The protein component of ribonuclease P from Microlunatus presented an awkward chemical problem. Its surface at this site mixed numerous arginines, whose charged groups are costly to remove from water, with nonpolar side chains that favor burial. A binder had to accommodate both within a small area.

Target sequence: MLPARLRMRASAEFRATISTGRRIRRSTLMLYVAEPSDAEHSSAAGPRIGLIVGRNVGNAVQRNRVKRRLRHGVARLLEEEPTQARIVIRAFPSAAAGSDRVIEDLSSAWHAGLNEKKRIRP

The starting design was a 66-residue minibinder for which no reliable bound arrangement was predicted: SEKKEAIKAFAAYLKQRFGGNKKEAIKAIKEVGRAKGMSEEEIDNFVFTVFFYAYPGEDFDYEYPQ

All structures and outcomes described here were computed predictions, not measurements. Each mutant was made from the best design so far, the incumbent, and compared with it.

## Mutant 1: N45D, Y53H, Y64D

The predicted effect of N45D, Y53H and Y64D on affinity was beneficial. A defined complex emerged, in which Asp45, in the binder's third helix, lay against the target's Arg23 and Met30, forming a salt bridge with the arginine and a hydrogen bond to Tyr32. Binder His53 rested on target Arg15, and Asp64, in the binder's terminal loop, on target Arg9. Added carboxylates plausibly suited so basic a surface, although no single change could be credited. This mutant became the incumbent.

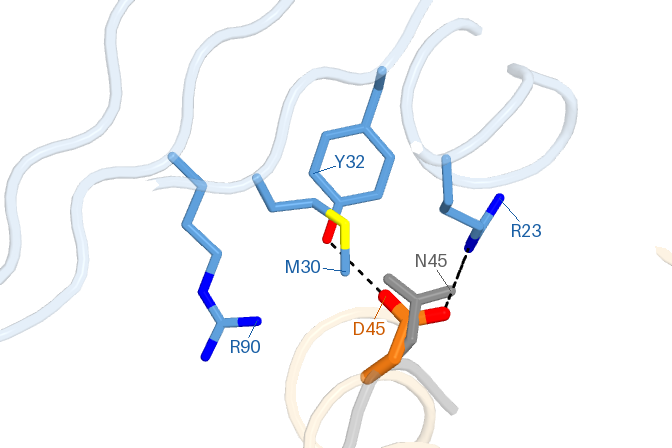
N45D with target Arg23, Met30, Tyr32 and Arg90; the old side chain is gray, the new one orange and the target's residues blue. The close-ups each come from a single predicted structure, whose polar contacts are dashed; some don't hold up in repeat predictions, and the text doesn't count them.

## Mutant 2: T49V

Introducing T49V greatly increased the binder's predicted affinity. In the third helix, threonine had contacted target Ile18 and hydrogen-bonded to target Arg23; valine kept only the Ile18 contact. Exchanging a hydroxyl for a methyl probably gave the isoleucine a better nonpolar partner, outweighing the lost bond. Elsewhere, binder Ile7 met target Ser19, while binder Glu63 lost its contacts with the target's Arg7, Leu51 and Arg71. Valine was carried forward.

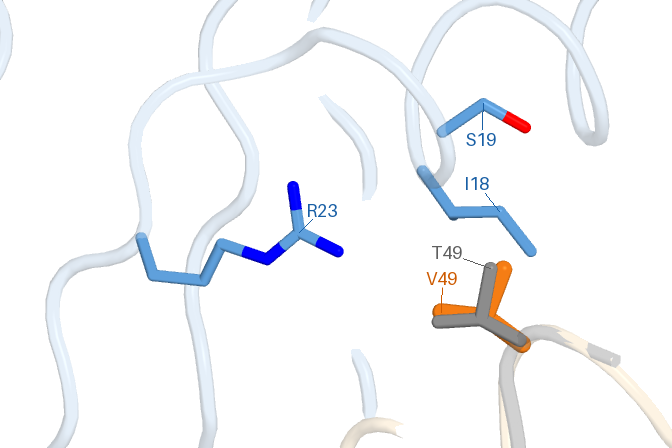
T49V with target Ile18, Ser19 and Arg23.

## Mutant 3: F48Y, F60L

The modelled interaction suffered severely with F48Y and F60L, and no dependable complex remained. Phe48, in the binder's third helix, had nestled among the target's Ile18, Tyr32, Ile52 and Arg90, whereas Phe60, in the loop, had only grazed target Gly54. An added hydroxyl may have been hard to accommodate at position 48, but the leucine could also have contributed. Neither change was kept.

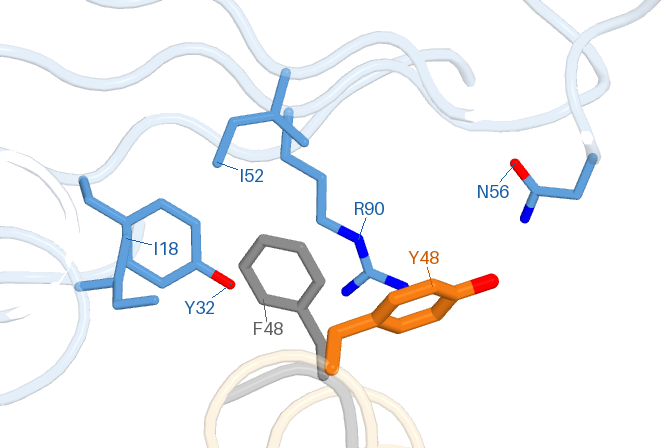
F48Y laid onto the earlier design's pose, with target Ile18, Tyr32, Ile52 and Arg90.

## Mutant 4: D44E, F48Y

Once D44E and F48Y were made, the binder was expected to grip far more loosely than the incumbent. Its placement again became uncertain. Binder Asp44, in the third helix, had formed salt bridges with the target's Arg25 and Arg90, and glutamate preserved the charge but lengthened its reach. The recurrence of Tyr48 cast suspicion on that residue without isolating it.

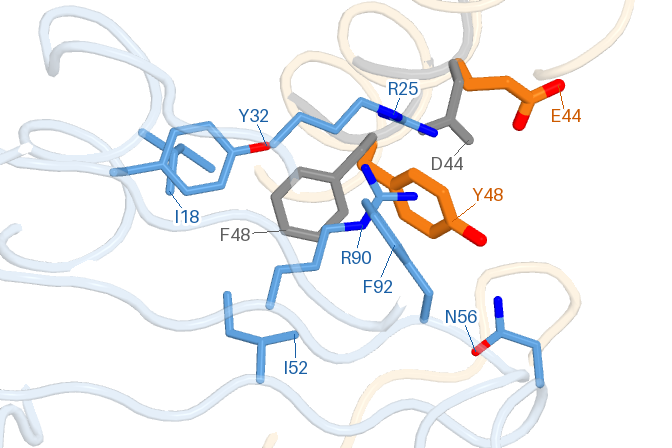
F48Y and D44E laid onto the earlier design's pose, with target Ile18, Arg25, Tyr32, Ile52 and Arg90.

## Mutant 5: K3E

For K3E, the computed effect on affinity was detrimental. Lys3, in the binder's first helix, had sat near the like charge of target Arg23, so reversing its charge might have seemed helpful. Glutamate, however, formed no salt bridge and merely brushed target Ser19. The contacts did not explain the loss, and lysine stayed.

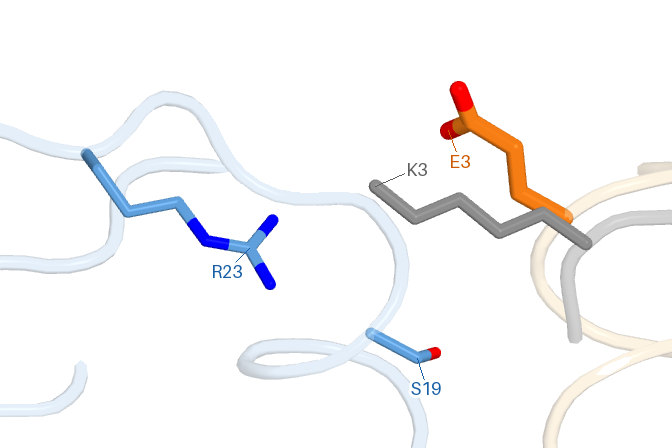
K3E with target Ser19 and Arg23.

## Mutant 6: D45E, F48I, D59Q

Introducing D45E, F48I and D59Q sharply decreased predicted affinity and left no credible bound arrangement. The changes lengthened the acid that engaged target Arg23 and Tyr32, removed the ring beside target Ile18 and Ile52, and neutralized a loop residue that had skimmed target Arg55. Either helical change could have disrupted a close fit; all three were discarded.

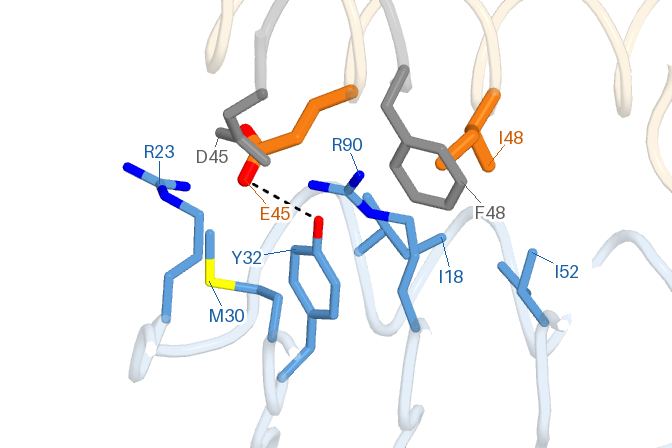
D45E and F48I with target Ile18, Arg23, Met30, Tyr32, Ile52 and Arg90.

## Mutant 7: H53Y

The predicted interaction suffered when H53Y restored the starting residue. Histidine, in the binder's third helix, had lain against target Arg15 and hydrogen-bonded to target Ser19. Tyrosine retained both, leaned on Ser19 and added a hydrogen bond to the Arg15 backbone. These extra contacts did not account for the poorer result, and histidine was retained.

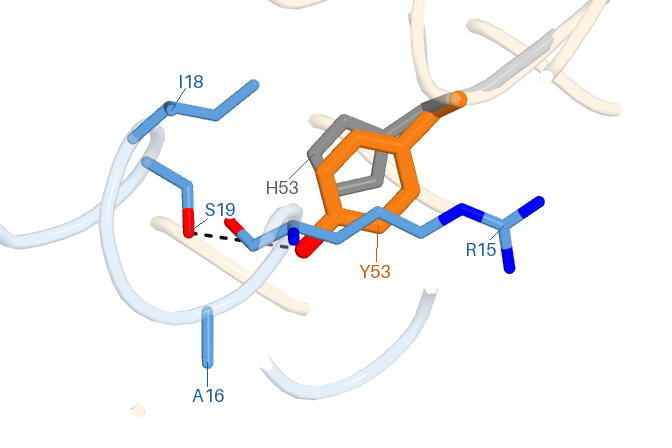
H53Y with target Arg15, Ala16, Ile18 and Ser19.

## Mutant 8: Y62W

With Y62W, the binder was expected to grip about as tightly as the incumbent. The loop tyrosine had made no lasting contact, whereas tryptophan reached the target's Ser11 and Phe14. Any gain from the larger ring may have been offset by the cost of ordering a flexible segment. The incumbent stood.

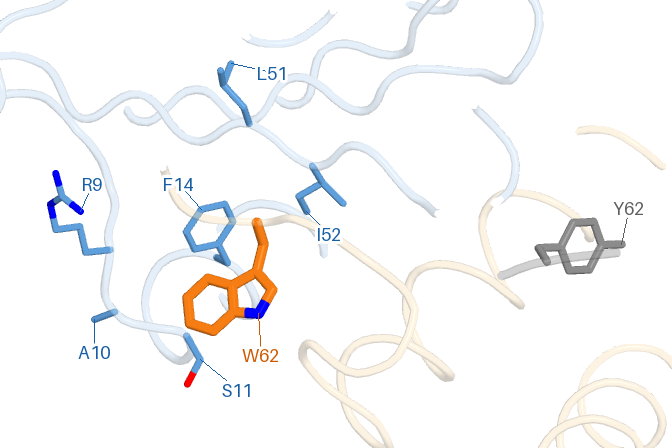
Y62W, with the old binder laid onto the new pose, beside target Ser11 and Phe14.

## Mutant 9: K3Q, D61I

The joint effect of K3Q and D61I on predicted affinity was detrimental. Binder Gln3 removed the like charge near target Arg23 and hydrogen-bonded to the backbone of target Ser19. In the loop, Ile61 settled against target Arg55, where aspartate had lacked a stable partner. Losing an acid near a basic surface may have mattered, but the contacts offered no clear explanation. Both changes were dropped.

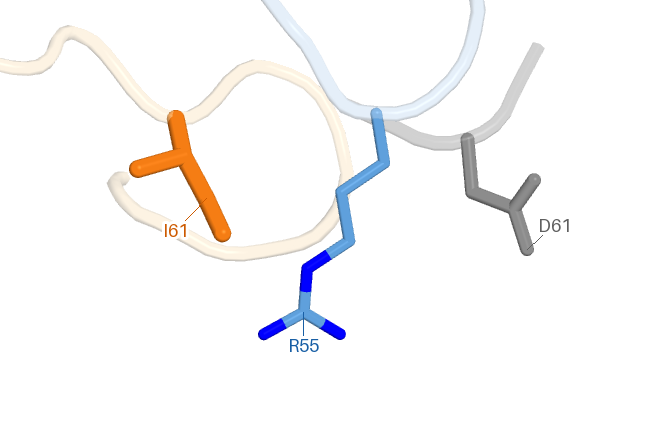
D61I, with the old binder laid onto the new pose, beside target Arg55.

## Mutant 10: E41P, F48E

Introducing E41P and F48E greatly decreased computed affinity, and the complex could no longer be placed reliably. Binder Glu41 had lain along target Arg25 in a salt bridge; proline removed that charge and could have distorted the third helix. Glutamate at 48 offered a partner for target Arg90, but was presumably a poor neighbor for the target's Ile18 and Ile52. Neither was adopted.

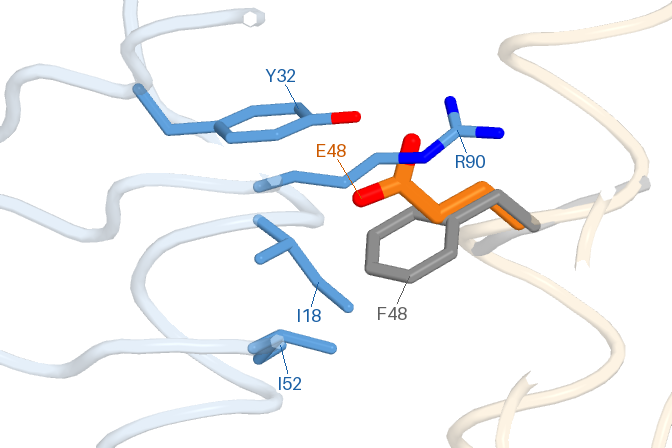
F48E laid onto the earlier design's pose, with target Ile18, Tyr32, Ile52 and Arg90.

## Mutant 11: D44E, F48L, V49N

The modelled interaction of the D44E, F48L and V49N variant suffered heavily, with no trustworthy complex predicted. The acid pairing with target Arg25 and Arg90 was lengthened, and both binder residues that had covered target Ile18 were altered. Leucine lacked phenylalanine's flat face and asparagine was polar, so poorer nonpolar packing was one possible cause. The incumbent remained.

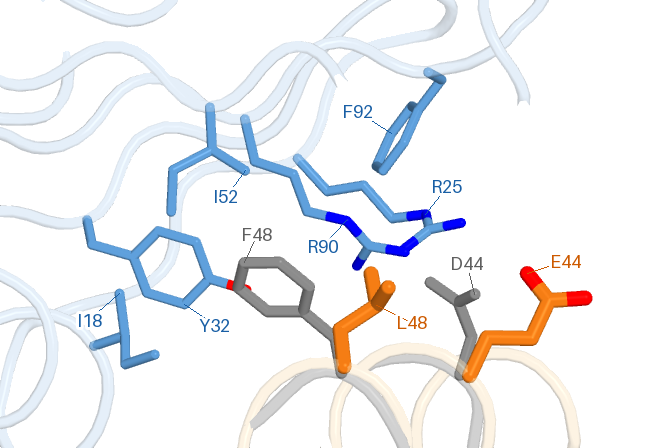
F48L and D44E laid onto the earlier design's pose, with target Ile18, Arg25, Tyr32, Ile52 and Arg90.

## Mutant 12: F48W, F60L

Once F48W and F60L were made, the predicted grip was far looser than the incumbent's, and the binding geometry was unresolved. Tryptophan preserved aromaticity but may have been too bulky for the space among the target's Ile18, Tyr32, Ile52 and Arg90. Leucine again replaced the ring near target Gly54, confounding the interpretation. Both phenylalanines stayed.

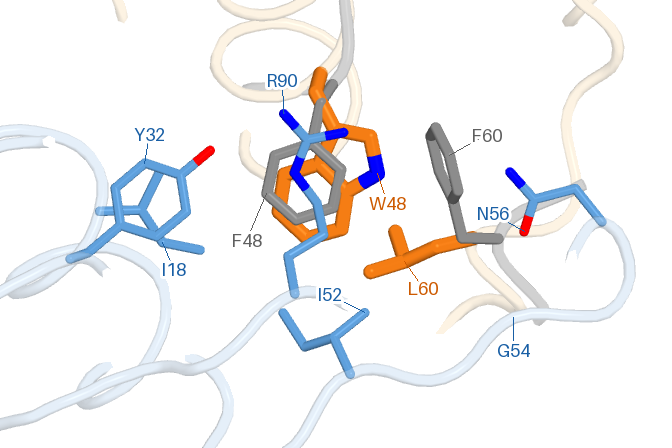
F48W and F60L with target Ile18, Tyr32, Ile52, Gly54 and Arg90.

## Mutant 13: V49T, H53F, F60G

The expected effect of V49T, H53F and F60G on affinity was detrimental. Binder Thr49 kept the contact with target Ile18 and regained the hydrogen bond to Arg23. Binder Phe53 lay against target Arg15 and Ser19 but could not form histidine's hydrogen bond, while Gly60 only grazed target Arg55. The loss was consistent with the earlier preference for valine, though any of these changes might have contributed. None was kept.

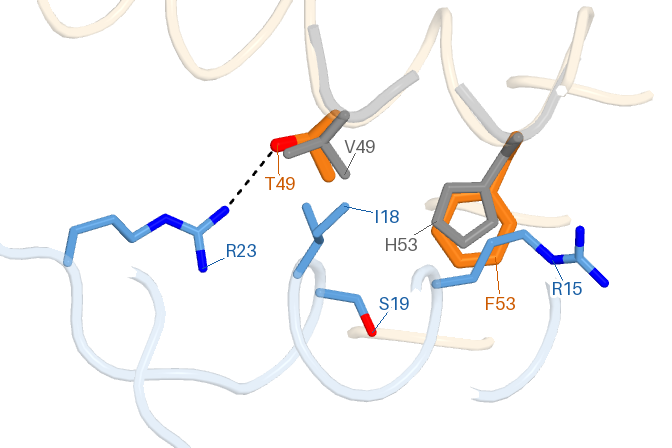
V49T and H53F with target Arg15, Ile18, Ser19 and Arg23.

## Mutant 14: E41D, H53N, F60A

Introducing E41D, H53N and F60A decreased predicted affinity. Binder Asp41 preserved the salt bridge to target Arg25, and Asn53 preserved the contacts with target Arg15 and Ser19. Ala60 made only glancing contact with target Ile52, and binder Asp61 gained a salt bridge to target Lys67. The smaller side chains perhaps buried less surface, but the contacts revealed no obvious defect. The incumbent was unchanged.

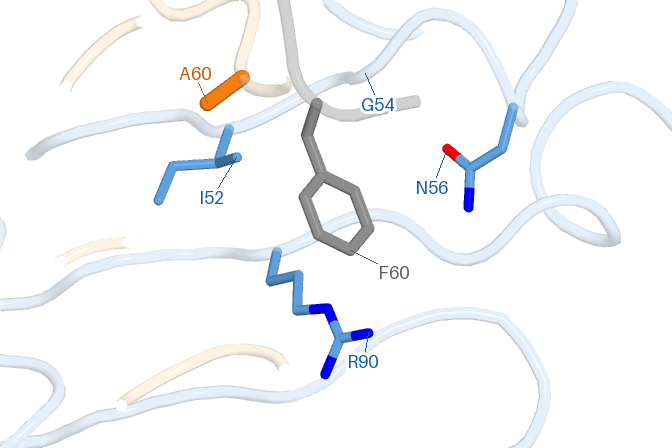
F60A with target Ile52, Gly54, Asn56 and Arg90.

## Mutant 15: K4R, F60Y

The modelled interaction benefited from K4R and F60Y. In the binder's first helix, Lys4 had brushed target Ala16 and Ser19, whereas arginine lay against Ala16 and Thr20. Tyr60 turned a marginal contact with target Gly54 into fuller packing against Ile52 and Gly54. Binder Tyr62 also reached target Ser11, and Asp64 formed a salt bridge with target Arg71. Better seating on either side of the central helix was a plausible cause, and both changes entered the new incumbent.

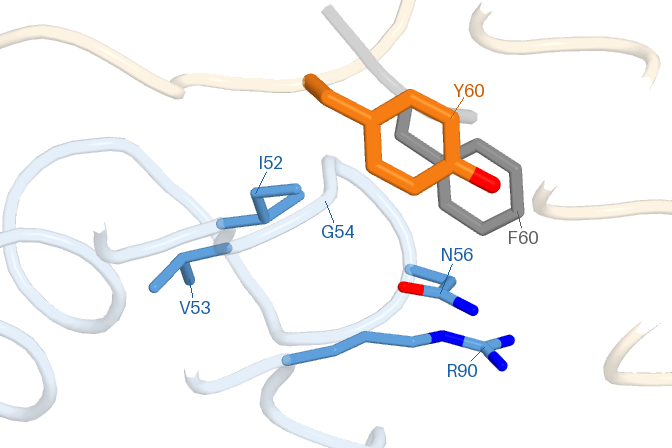
F60Y with target Ile52, Val53, Gly54, Asn56 and Arg90.

## Mutant 16: E40K, V49T, D59N

With E40K, V49T and D59N, the binder was predicted to grip far more loosely than the incumbent. Binder position 40 made no persistent contact with either residue. Thr49 again touched target Ile18 and bonded to Arg23, while Asn59 lost the backbone hydrogen bond that Asp59 had made with target Arg55. The binder's Tyr62 and Asp64 also released target Ser11 and Arg71. Reduced negative charge may have compounded the return to threonine, and the mutant was set aside.

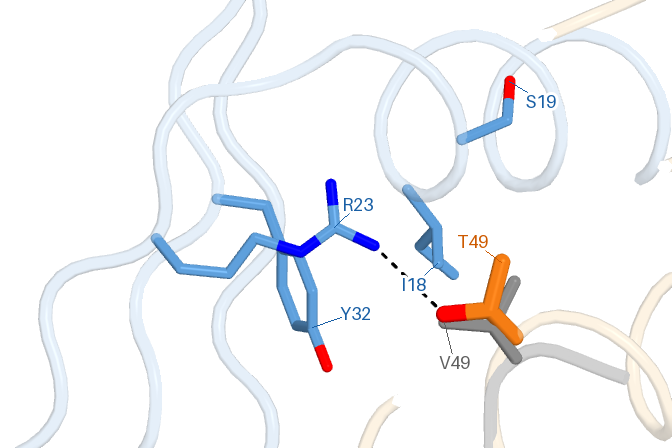
V49T with target Ile18, Ser19, Arg23 and Tyr32.

## Mutant 17: F52W

The predicted effect of F52W on affinity was strongly detrimental. Phe52, in the binder's third helix, had fitted against the target's Phe14, Arg15, Ile18 and Ile52. Tryptophan kept these neighbors and reached Ser11, but binder Tyr62 lost its own contact with that serine, and Asp64 lost its salt bridge to target Arg71. The larger ring probably displaced the binder's loop, and phenylalanine was retained.

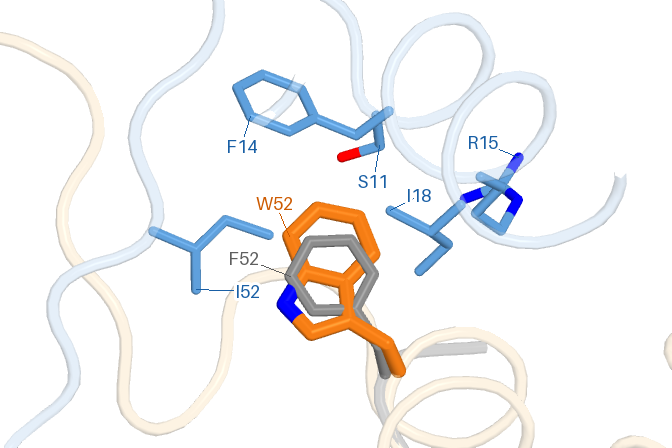
F52W with target Ser11, Phe14, Arg15, Ile18 and Ile52.

## Mutant 18: H53K

Introducing H53K greatly decreased computed affinity and left the binder without a well-defined placement. Histidine, usually neutral, had rested against target Arg15, where lysine's positive charge was presumably repelled. Charge could not explain the earlier loss with tyrosine, however, so shape may also have mattered. Histidine stayed.

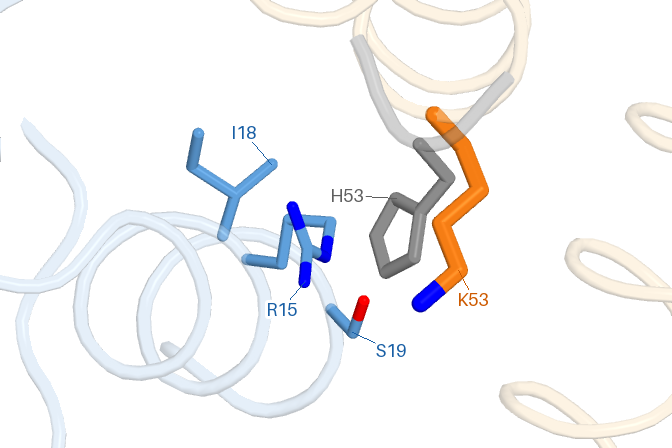
H53K with target Arg15, Ile18 and Ser19.

## The final design and the preferences of the site

The best design overall was mutant 15, which carried K4R, N45D, T49V, Y53H, F60Y and Y64D. It had a confidently modelled interface and was predicted to bind far better than the start: SEKREAIKAFAAYLKQRFGGNKKEAIKAIKEVGRAKGMSEEEIDDFVFVVFFHAYPGEDYDYEDPQ

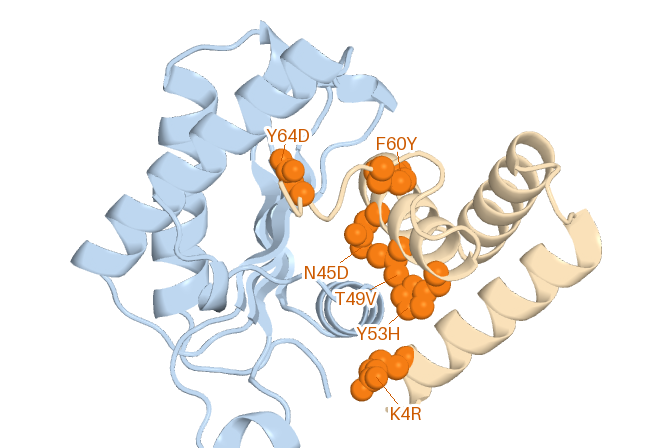
The final complex, with the target pale blue, the binder pale orange and side chains that differ from the start as orange spheres.

The predictions favored a nonpolar center on the binder's third helix, with Phe48, Val49 and Phe52 covering the target's Phe14, Ile18, Tyr32 and Ile52. Single changes supported valine over threonine at 49, phenylalanine over tryptophan at 52, and histidine over tyrosine or lysine at 53, beside target Arg15. Every mutant lacking Phe48 fared much worse, although each carried other changes.

Around this center, the favored design placed acids against arginines: binder Glu41 with target Arg25, Asp44 with Arg25 and Arg90, and Asp45 with Arg23. In the loop, binder Asp61, Glu63 and Asp64 paired with target Arg63, Arg9 and Arg71, respectively. The backbones of binder Asp59 and Asp61 bonded to those of target Arg55 and Val53, while binder Tyr60, Tyr62, Arg4 and Ile7 supplied peripheral packing.

The predictions argued against enlarging the central rings, making the center more polar or placing a positive charge beside target Arg15. They also gave no support to adding acids indiscriminately or pursuing extra contacts for their own sake. What they favored was a closely fitted nonpolar patch, bordered by carboxylates positioned to meet particular arginines.